# Side-chain replacements in an antibody Fv directed at a Streptomyces amidase

The starting design is an antibody Fv whose heavy chain (HC) and light chain (LC) sit across helices and an adjoining loop of a Streptomyces N-acetylmuramoyl-L-alanine amidase. All structures and binding outcomes here come from prediction, and none is measured.

Target, possibly a single domain: MVSLSNLRPGASNDDVRTVQQALIDQGHAIPSGPTGFFGEQTRTAYREEQLALGYAETEPDGIPGYASLSALGATGTT

Starting design: VH: EVQLVQSGAEVKKPGESLKISCKGSGYSFTSSQIGWVRQMPGEGLEWLGIIFSIVSKTKYSPSFQGQVTISVDKSINTAYLHWSSLKASDTAMYFCARREGVPPDDIGKLPGFDPWGQGTLVTVSS VL: EIQMTQSPSTLSASVGDRVTITCRASQSVRFFLAWYQQKPGKAPKLLIYKADTLASGVPSRFSASGSGTEFTLTISGLQPDDFATYYCQQMRGLTWAFGQGTKVEIK

Folding the sequences together gives this model.
């Protein structure tokens, strides 16, 4: 399980690494791999997942929220 | 009511270009995801790719990457499938289909494709 | 790439029968799965989304279940309108794919 508070741009931790691996398993590219650093590659991959989940009314921001994290297969604490 | 109306059947020769259309009514393409599907004669459904209108981004099936171009003109709610050089193996029925966009707090809905266009038969022969 | 295999490929049945179609994924697609019905010369019609949720206007004799790698579509009390080809579609990530189809024929 991952904590939502650890999943922000610029963060470095094991929860980021877990989400990166989940995104890679979904088929999204993170060229540097599951580094544990939430950089632009991770944010871009997360935007792709948001699109895959049906996000379409506004531009996806690539920032994990509870609903998208749950759908990805990881649950954050709020 | 949401409808997708596709352009009419095409008979073409190898090497010719072609652009077929899928025009939507009842909803704006701005908040839609439009997919394209191929069905070769007597065969099953094959996923070609999708365009996410909100960000004007396409994602192709690996099998079709580089073989077709998917695009949208938001001003007339129309999606396109385009070949720069047709092959005989492109002979098939082509469907477009819409996936409803969902707001961020409704992401868990995970909608399928509904509705579908009526199909465009493309025949490529010498 | 995730491959989807349907079984059986063809199924012969009579009106009133209960039929079950299986879709298997080469790796987990969790609950990102839809089912479609297609009649000859027609566009596909959405039946089920999110693995088990009936689409609007679909008769209650249709139901579906499963998650991960194995999914079923069931028609309880087959009607004449149900003779068609059925497809599953995995929608995990952005590299989506259909199963090869299951044709339900009149016996």
């Amino acid at each position: 399980m991952v904590s939502l508070s650890n999943l922000r741009p610029g963060a470095s931790n094991d929860d980021v690494r877990t989400v990166q691996q989940a995104l890679i398993d979904q088929g999204h590219a993170i060229p540097s791999g599951p580094t544990g650093f939430f950089g632009e590659q991770t944010r871009t991959a997360y935007r792709e997942e948001q699109l895959a989940l049906g996000y379409a009314e506004t531009e996806p921001d690539g920032i994990p929220g509870y609903a998208s994290l749950s759908a990805l297969g990881a649950t954050g604490t709020t | 009511e949401v409808q997708l109306v596709q352009s009419g059947a095409e008979v073409k020769k190898p090497g010719e270009s072609l652009k077929i259309s899928c025009k939507g009514s009842g909803y704006s393409f701005t908040s839609s995801q439009i997919g394209w599907v191929r069905q070769m004669p007597g065969e099953g459904l094959e996923w070609l790719g999708i365009i996410f209108s909100i960000v004007s981004k396409t994602k192709y099936s690996p099998s079709f990457q580089g073989q077709v171009t998917i695009s949208v003109d938001k001003s007339i709610n129309t999606a396109y499938l385009h070949w720069s050089s047709l092959k005989a193996s492109d002979t098939a029925m082509y469907f477009c289909a819409r996936r409803e966009g969902v707001p961020p707090d409704d992401i868990g809905k995970l909608p399928g494709f509904d509705p579908w266009g009526q199909g465009t038969l493309v025949t490529v022969s010498s | 790439e995730i491959q989807m295999t349907q079984s059986p490929s063809t199924l012969s049945a009579s009106v009133g029968d209960r039929v079950t179609i299986t879709c298997r994924a080469s790796q987990s697609v969790r609950f990102f799965l839809a089912w479609y019905q297609q009649k000859p010369g027609k566009a596909p019609k959405l039946l089920i989304y999110k693995a088990d949720t009936l689409a609007s206007g679909v008769p209650s004799r249709f139901s579906a279940s499963g998650s991960g790698t194995e999914f079923t579509l069931t028609i309880s009390g087959l009607q004449p309108d149900d003779f068609a080809t059925y497809y599953c579609q995995q929608m995990r990530g952005l590299t989506w794919a259909f199963g090869q189809g299951t044709k339900v024929e009149i016996k």

Numbering is sequential along each chain, and residues without an HC or LC label belong to the target. CDR-H3 lies along Leu53 to Glu57, while CDR-H2 covers Leu51 and forms a salt bridge with Glu48. The light chain reaches helical residues including Gln26, Ala52 and Ala71.

## Step 1

HC Val102 to Ile with LC Arg30 to Asn is evaluated for binding, and the predicted call is unfavorable. Originally, HC Val102 makes a backbone hydrogen bond with Gly54, and LC Arg30 bonds to the Ala71 backbone. The shorter asparagine may lose that reach, but the variant has no reliable placement to confirm this. The starting design remains the running best.

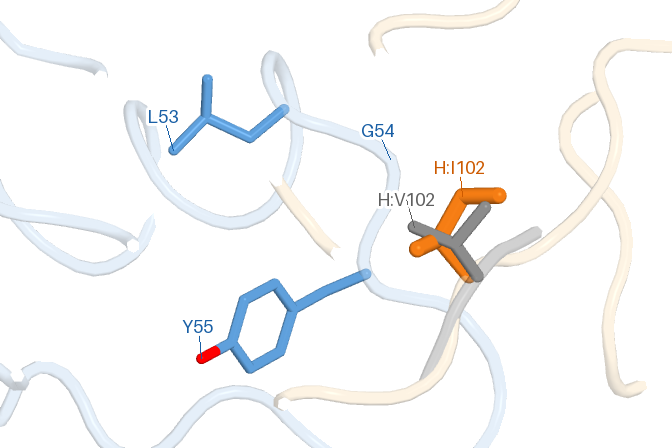
HC Val102 to Ile, with the old side chain gray, the new one orange, and target Leu53, Gly54 and Tyr55 blue. Dashes in these pictures mark polar contacts in a single prediction; some don't hold up in repeat predictions, and the text doesn't count them.

## Step 2

The predicted affinity of the variant with HC Val102 to Ile and LC Thr53 to Ser comes out about even with the running best. Isoleucine, β-branched like valine, keeps the backbone bond and packing at Gly54, and LC position 53 makes no steady contact either way. This tolerance suggests that LC Asn30 is the liability in step 1. Neither replacement is kept.

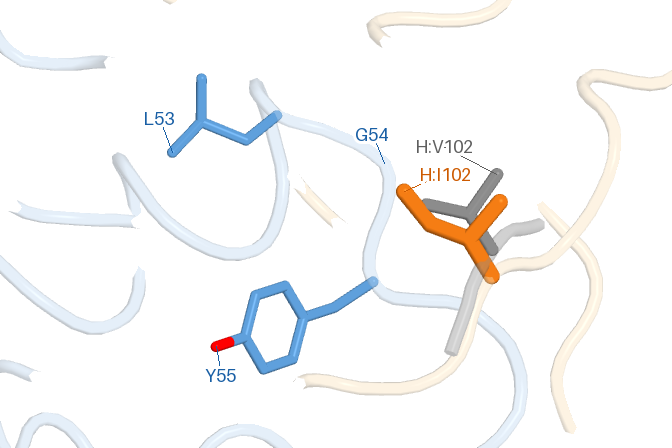
HC Val102 to Ile beside target Leu53, Gly54 and Tyr55.

## Step 3

With HC Val102 to Ile, HC Ile107 to Phe and LC Arg30 to Asn in place, predicted binding falls. HC Ile107 originally rests against Leu53 and Tyr55. The variant cannot be positioned with confidence, so the fit of the larger ring is unknown. The pair from step 1 could account for the decline, and the set is dropped.

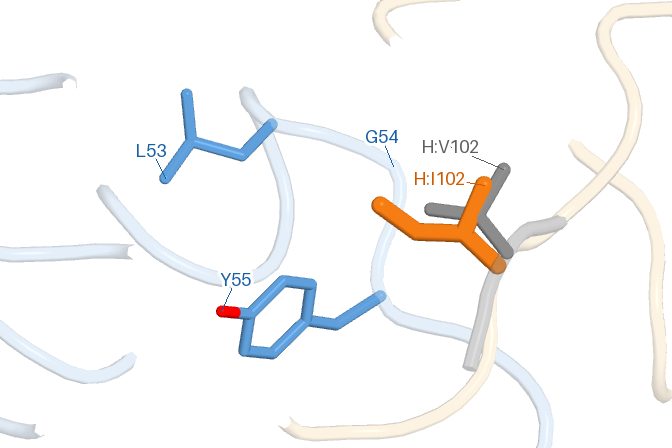
HC Val102 to Ile near target Leu53, Gly54 and Tyr55.

## Step 4

HC Thr58 to Ser with HC Val102 to Ile receives a neutral computed call. HC position 58 has no lasting contact before or after, and isoleucine again preserves the Gly54 interactions. A new hydrogen bond from HC Gln33 to the Tyr55 backbone brings no evident benefit, and the starting design stands.

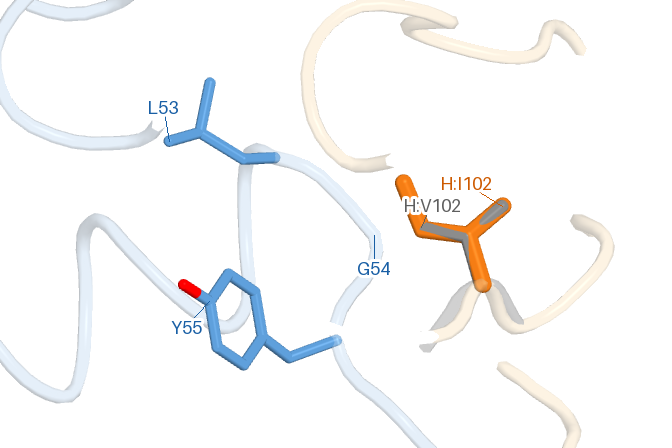
HC Val102 to Ile alongside target Leu53, Gly54 and Tyr55.

## Step 5

The modelled affinity of the variant with HC Gly108 to Ser and LC Trp96 to Lys comes out ahead of the running best. LC Trp96 only grazes Ala52, whereas lysine donates a hydrogen bond to its backbone. Ala52 lies near a helix's C-terminal end, where exposed carbonyls generally welcome a positive charge.

HC Arg99 and HC Val102 gain bonds to the Leu53 and Ala56 backbones, respectively, while HC Gln33 loses its bond to Leu51. HC Ser108 makes no steady contact, so lysine is the likelier contributor, although it is not tested alone. Both replacements are carried forward.

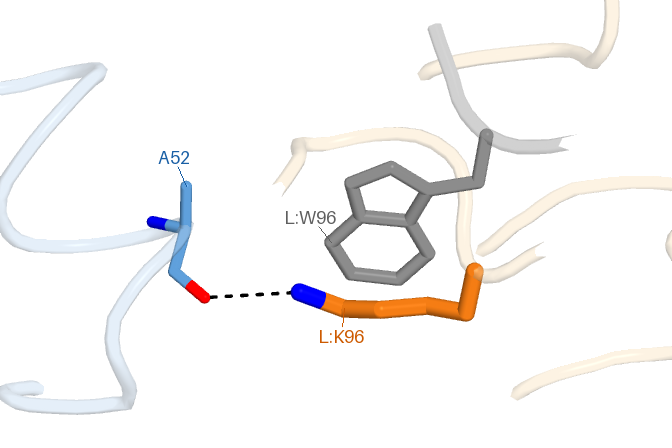
LC Trp96 to Lys beside target Ala52.

## Step 6

With HC Lys57 to Tyr and HC Val102 to Ile in place, predicted binding stays roughly level. Tyrosine exchanges the Glu48 salt bridge for a hydrogen bond and packs against Leu51. Isoleucine keeps the backbone pairing and adds Gly54 packing, while HC Leu110 loses contact with Gly54 and Tyr55. Gains and losses may cancel, and neither replacement is retained.

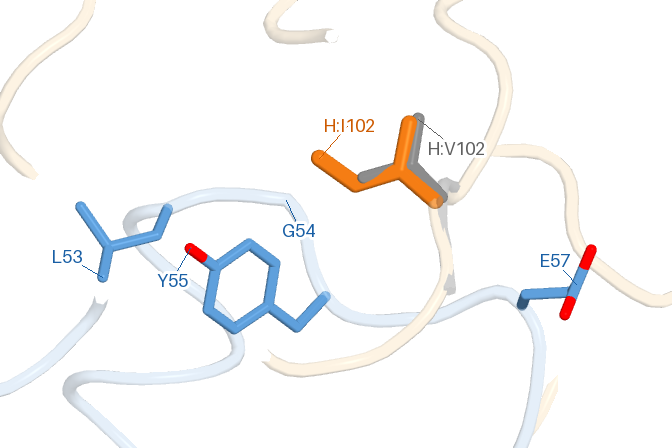
HC Val102 to Ile with target Leu53, Gly54, Tyr55 and Glu57.

## Step 7

HC Lys57 to Tyr, HC Ile107 to Leu and LC Lys96 to His are evaluated together, and the predicted call is strongly unfavorable. No dependable complex emerges. Histidine, shorter and mostly uncharged, may fail to reproduce the lysine's bond to Ala52. HC Tyr57 is tolerated in step 6 and HC Ile107 now only brushes Tyr55 and Ala67, but neither site can be ruled out. The set is discarded.

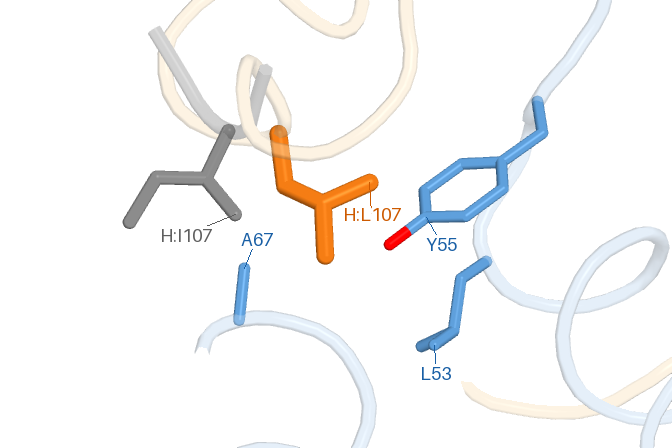
HC Ile107 to Leu near target Leu53, Tyr55 and Ala67.

## Step 8

The computed affinity of the variant with HC Ile107 to Phe and HC Leu110 to Ile comes out behind the running best. Phenylalanine turns a marginal contact into packing against Leu53, Tyr55, Ala67 and Ala71. However, HC Ile110 gives up the leucine's hold on Gly54 and Tyr55, and HC Val102 loses its backbone bond to Glu57. Branching nearer the backbone may disturb CDR-H3. Neither replacement is kept.

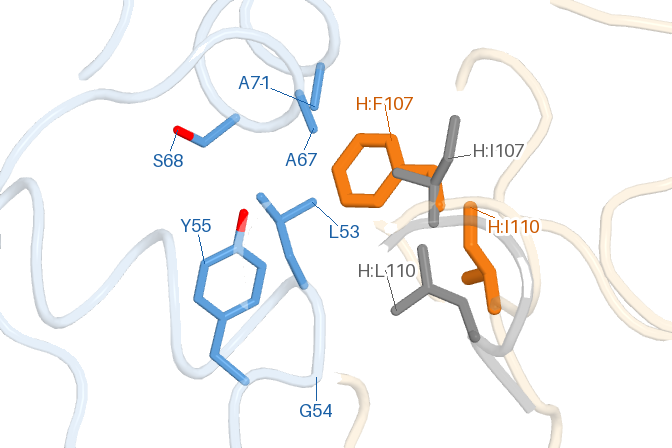
HC Ile107 to Phe and HC Leu110 to Ile among target Leu53, Gly54, Tyr55, Ala67 and Ala71.

## Step 9

With HC Lys57 to Tyr and LC Arg30 to Asn in place, predicted binding rises. In place of the salt bridge, tyrosine hydrogen-bonds to Glu48 and packs against it and Leu51, matching a partly polar, partly hydrophobic surface. Asparagine scarcely reaches Ala71.

By this stage LC Arg30 packs against Ser70 and Ala71 without its original hydrogen bond, which may make it cheaper to replace than in steps 1 and 3. Neither replacement is isolated, and both join the running best.

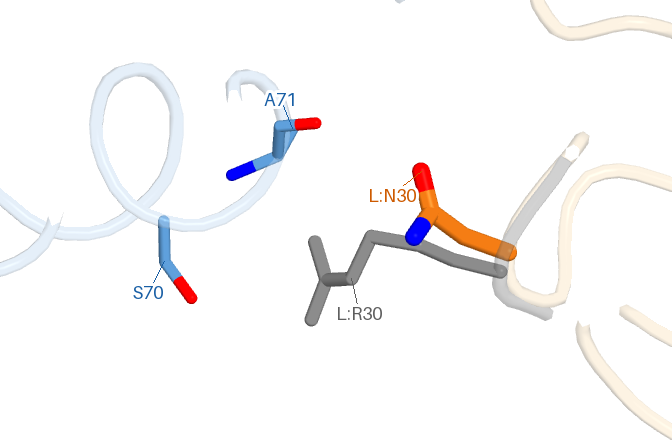
LC Arg30 to Asn beside target Ser70 and Ala71.

## Step 10

HC Gln33 to Asp with HC Ile107 to Phe receives an unfavorable computed call. Aspartate, like glutamine, skims Gly54 and Ala56, but its charge may suit this acidic region poorly. Phenylalanine here packs only against Ala67, as isoleucine does, while HC Leu110 loses its Gly54 and Tyr55 contacts. The pair is dropped.

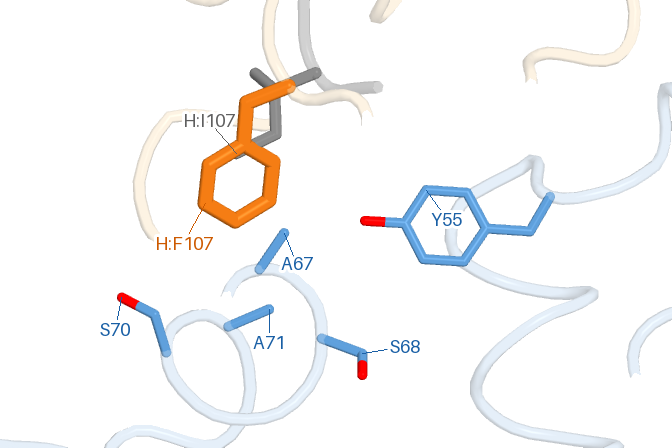
HC Ile107 to Phe near target Tyr55, Ala67, Ser68, Ser70 and Ala71.

## Step 11

The predicted affinity of the variant with HC Ser53 to Pro and LC Thr95 to Leu comes out about even with the running best. Neither position engages the target steadily, before or after. Gains elsewhere, including HC Phe52 against Ala56 and LC Phe32 against Ala71, make no clear difference, and the running best is unchanged.

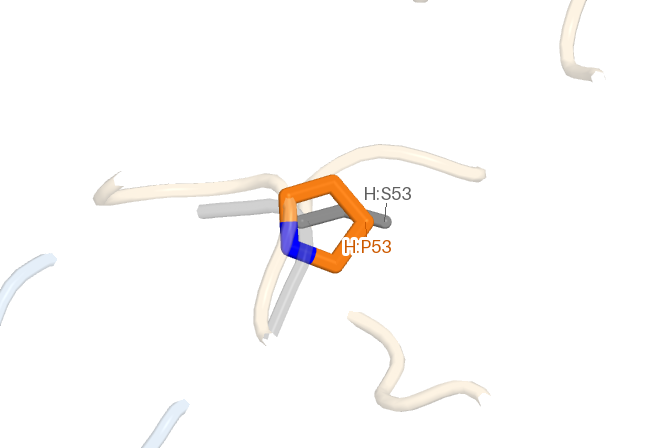
HC Ser53 to Pro, with no target residue close enough to be drawn.

## Step 12

With HC Arg99 to Val and LC Arg92 to Asn in place, predicted binding falls sharply. LC Arg92 forms a salt bridge with Glu49, hydrogen-bonds to Gln26 and the Ala71 backbone, and packs against Leu53. Asparagine probably cannot span this network. HC Arg99 only lightly touches Ala52 to Gly54, although its charge may matter at the helix end. The variant's placement is uncertain, the effects cannot be separated, and both arginines stay.

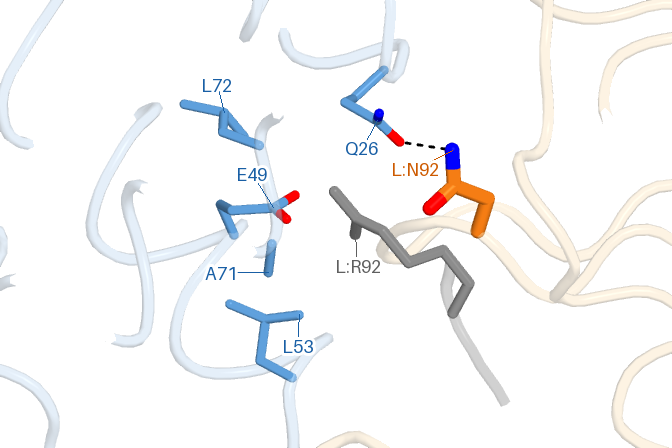
LC Arg92 to Asn among target Gln26, Glu49, Leu53, Ala71 and Leu72.

## Step 13

HC Gly101 to Asp with HC Pro104 to Ser is evaluated, and the predicted call is strongly unfavorable. The glycine only skims Gly54, Ala56 and Glu57, and the proline Tyr55, but both may shape CDR-H3. Aspartate could also repel Glu57. No trustworthy bound structure is available to test either idea, and the pair is rejected.

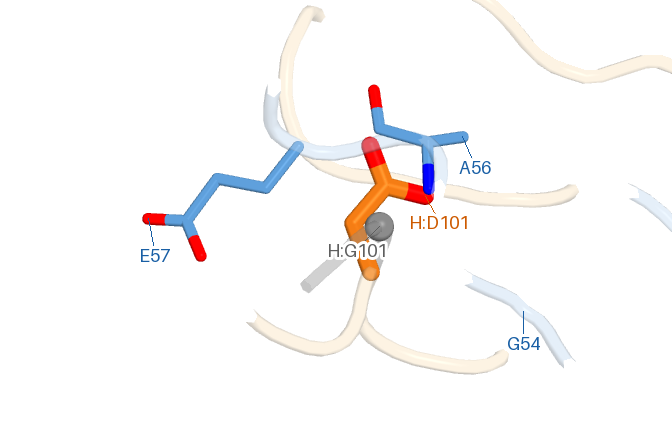
HC Gly101 to Asp near target Gly54, Ala56 and Glu57.

## Step 14

The modelled affinity of the variant with HC Gly101 to Arg, LC Asn30 to Ser and LC Leu94 to Gln comes out far behind the running best. Its binding geometry is unresolved. Polar glutamine may spoil the leucine's packing against Glu48, Leu51 and Ala52, whereas LC Asn30 has little contact to lose. Either charge at HC position 101 now accompanies a large decline, hinting at a need for glycine's size or flexibility. Nothing is carried forward.

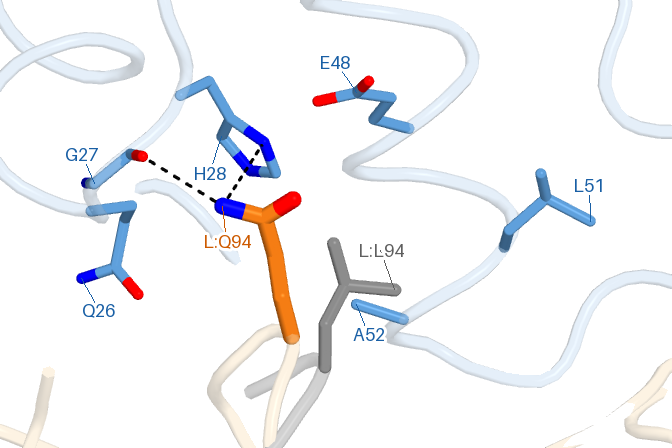
LC Leu94 to Gln among target Gln26, Glu48, Leu51 and Ala52.

## Step 15

With HC Ser31 to Ala and HC Asp105 to Gly in place, predicted binding falls. Alanine preserves the serine's packing against Glu57. Glycine, however, forfeits the aspartate's hydrogen bonds to the Tyr66 and Ala67 backbone. These residues begin a helix, where free amide groups suit a carboxylate, so this loss is the likelier cause. Neither replacement is kept.

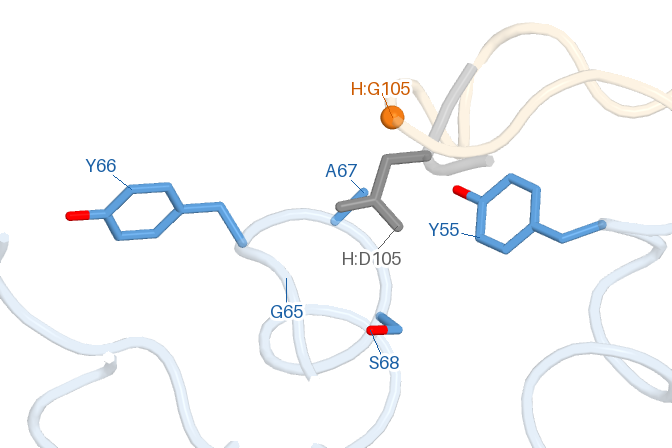
HC Asp105 to Gly beside target Tyr55 and Gly65 to Ser68.

## Step 16

HC Gln33 to Trp with HC Asp105 to Trp receives a strongly unfavorable computed call. HC Trp33 gains packing against Leu51 and Gly54 and a bond to the Gly54 backbone, but HC Trp105 loses the helix-capping bonds and merely brushes Ala67. HC Ser31, HC Ile54 and HC Val55 also lose packing, perhaps displaced by the added bulk. The pair is discarded.

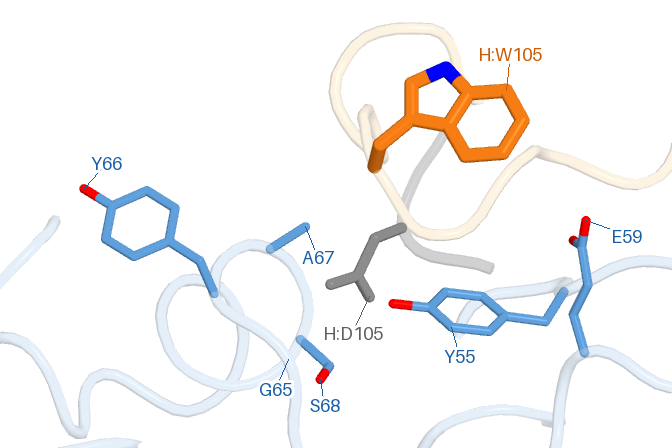
HC Asp105 to Trp near target Tyr55, Glu59 and Gly65 to Ser68.

## Step 17

The predicted affinity of the variant with HC Ile54 to Ala and HC Pro103 to Glu comes out far behind the running best. The smaller alanine touches Glu57 instead of Thr58, and neighboring HC Val55 loses Leu51 and Glu59. Glutamate trades the proline's packing against Glu57 for a position near Glu59, and HC Val102 loses its Glu57 bond. Charge repulsion and weaker packing plausibly combine, and the running best stands.

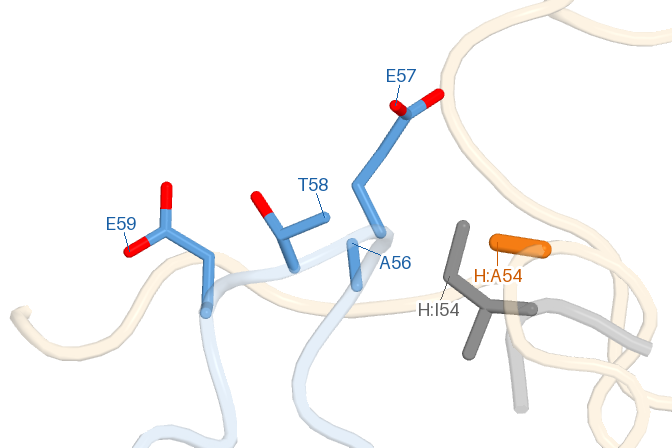
HC Ile54 to Ala beside target Ala56, Glu57, Thr58 and Glu59.

## Step 18

With HC Ser53 to Pro, HC Val102 to Ile and HC Ile107 to Phe in place, predicted binding rises. Phenylalanine extends the Ala67 contact across the hydrophobic patch of Leu53, Tyr55 and Ala71. HC Ile102 keeps the backbone bonds to Gly54 and Glu57, loses that to Ala56, and adds Gly54 packing. Proline makes no steady contact.

HC Asp105 gains hydrogen bonds to Tyr55, while HC Leu110 releases Gly54 and Tyr55. Each replacement appears earlier in neutral or unfavorable variants, so the benefit seems to depend on context. All three are retained.

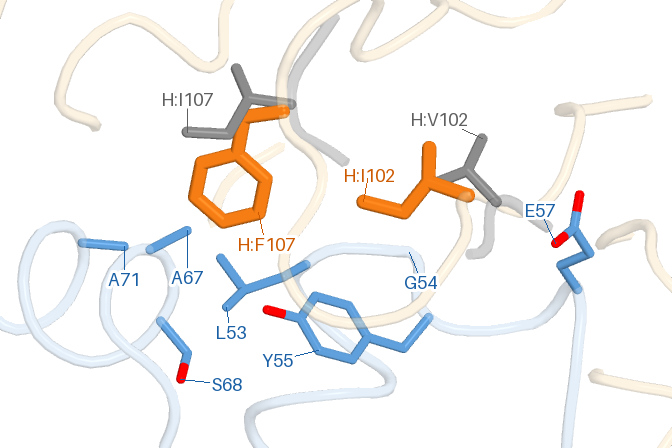
HC Val102 to Ile and HC Ile107 to Phe among target Leu53, Gly54, Tyr55, Glu57, Ala67 and Ala71.

## The final design and what the predictions favor

The step 18 variant is the overall best, with a confidently modelled interface and predicted binding far better than at the start. It carries HC Pro53, HC Tyr57, HC Ile102, HC Phe107, HC Ser108, LC Asn30 and LC Lys96.

Final design: VH: EVQLVQSGAEVKKPGESLKISCKGSGYSFTSSQIGWVRQMPGEGLEWLGIIFPIVSYTKYSPSFQGQVTISVDKSINTAYLHWSSLKASDTAMYFCARREGIPPDDFSKLPGFDPWGQGTLVTVSS VL: EIQMTQSPSTLSASVGDRVTITCRASQSVNFFLAWYQQKPGKAPKLLIYKADTLASGVPSRFSASGSGTEFTLTISGLQPDDFATYYCQQMRGLTKAFGQGTKVEIK

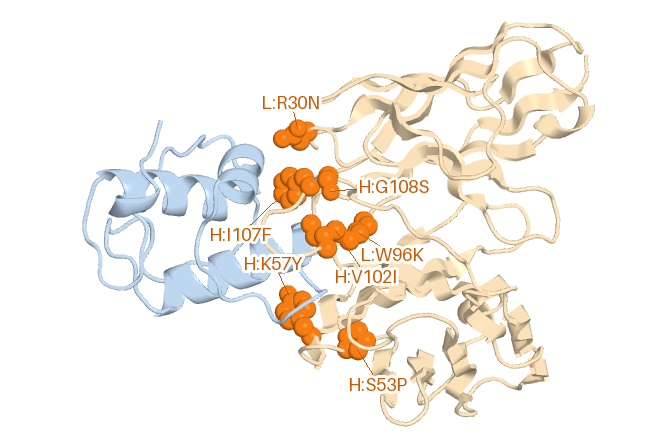
The final complex, with the target pale blue, the binder pale orange, and side chains that differ from the start as orange spheres.

The predictions favor a binder that satisfies the target's exposed backbone: a positive donor at LC Lys96 for Ala52, a carboxylate at HC Asp105 for Tyr66 to Ser68, and valine or isoleucine at HC position 102 pairing with Gly54 and Glu57. The long, charged LC Arg92 links Gln26, Glu49 and Ala71.

Around these bonds, they favor hydrophobic cover. HC Phe52, HC Val55, HC Tyr57 and LC Leu94 surround Leu51, with the tyrosine also bonding to Glu48. HC Ile54 lies against the target loop, while HC Phe107 and LC Phe32 cover Leu53 and Ala71.

Although inferred from combined replacements, the changes to avoid are new acidic groups near Ala56 to Glu59, shorter side chains at LC positions 92 and 96, loss of HC Asp105, and disturbance of HC Arg99, HC Gly101 or the CDR-H3 prolines. Extra bulk is not expected to help when it costs the surrounding backbone bonds and packing more than it adds.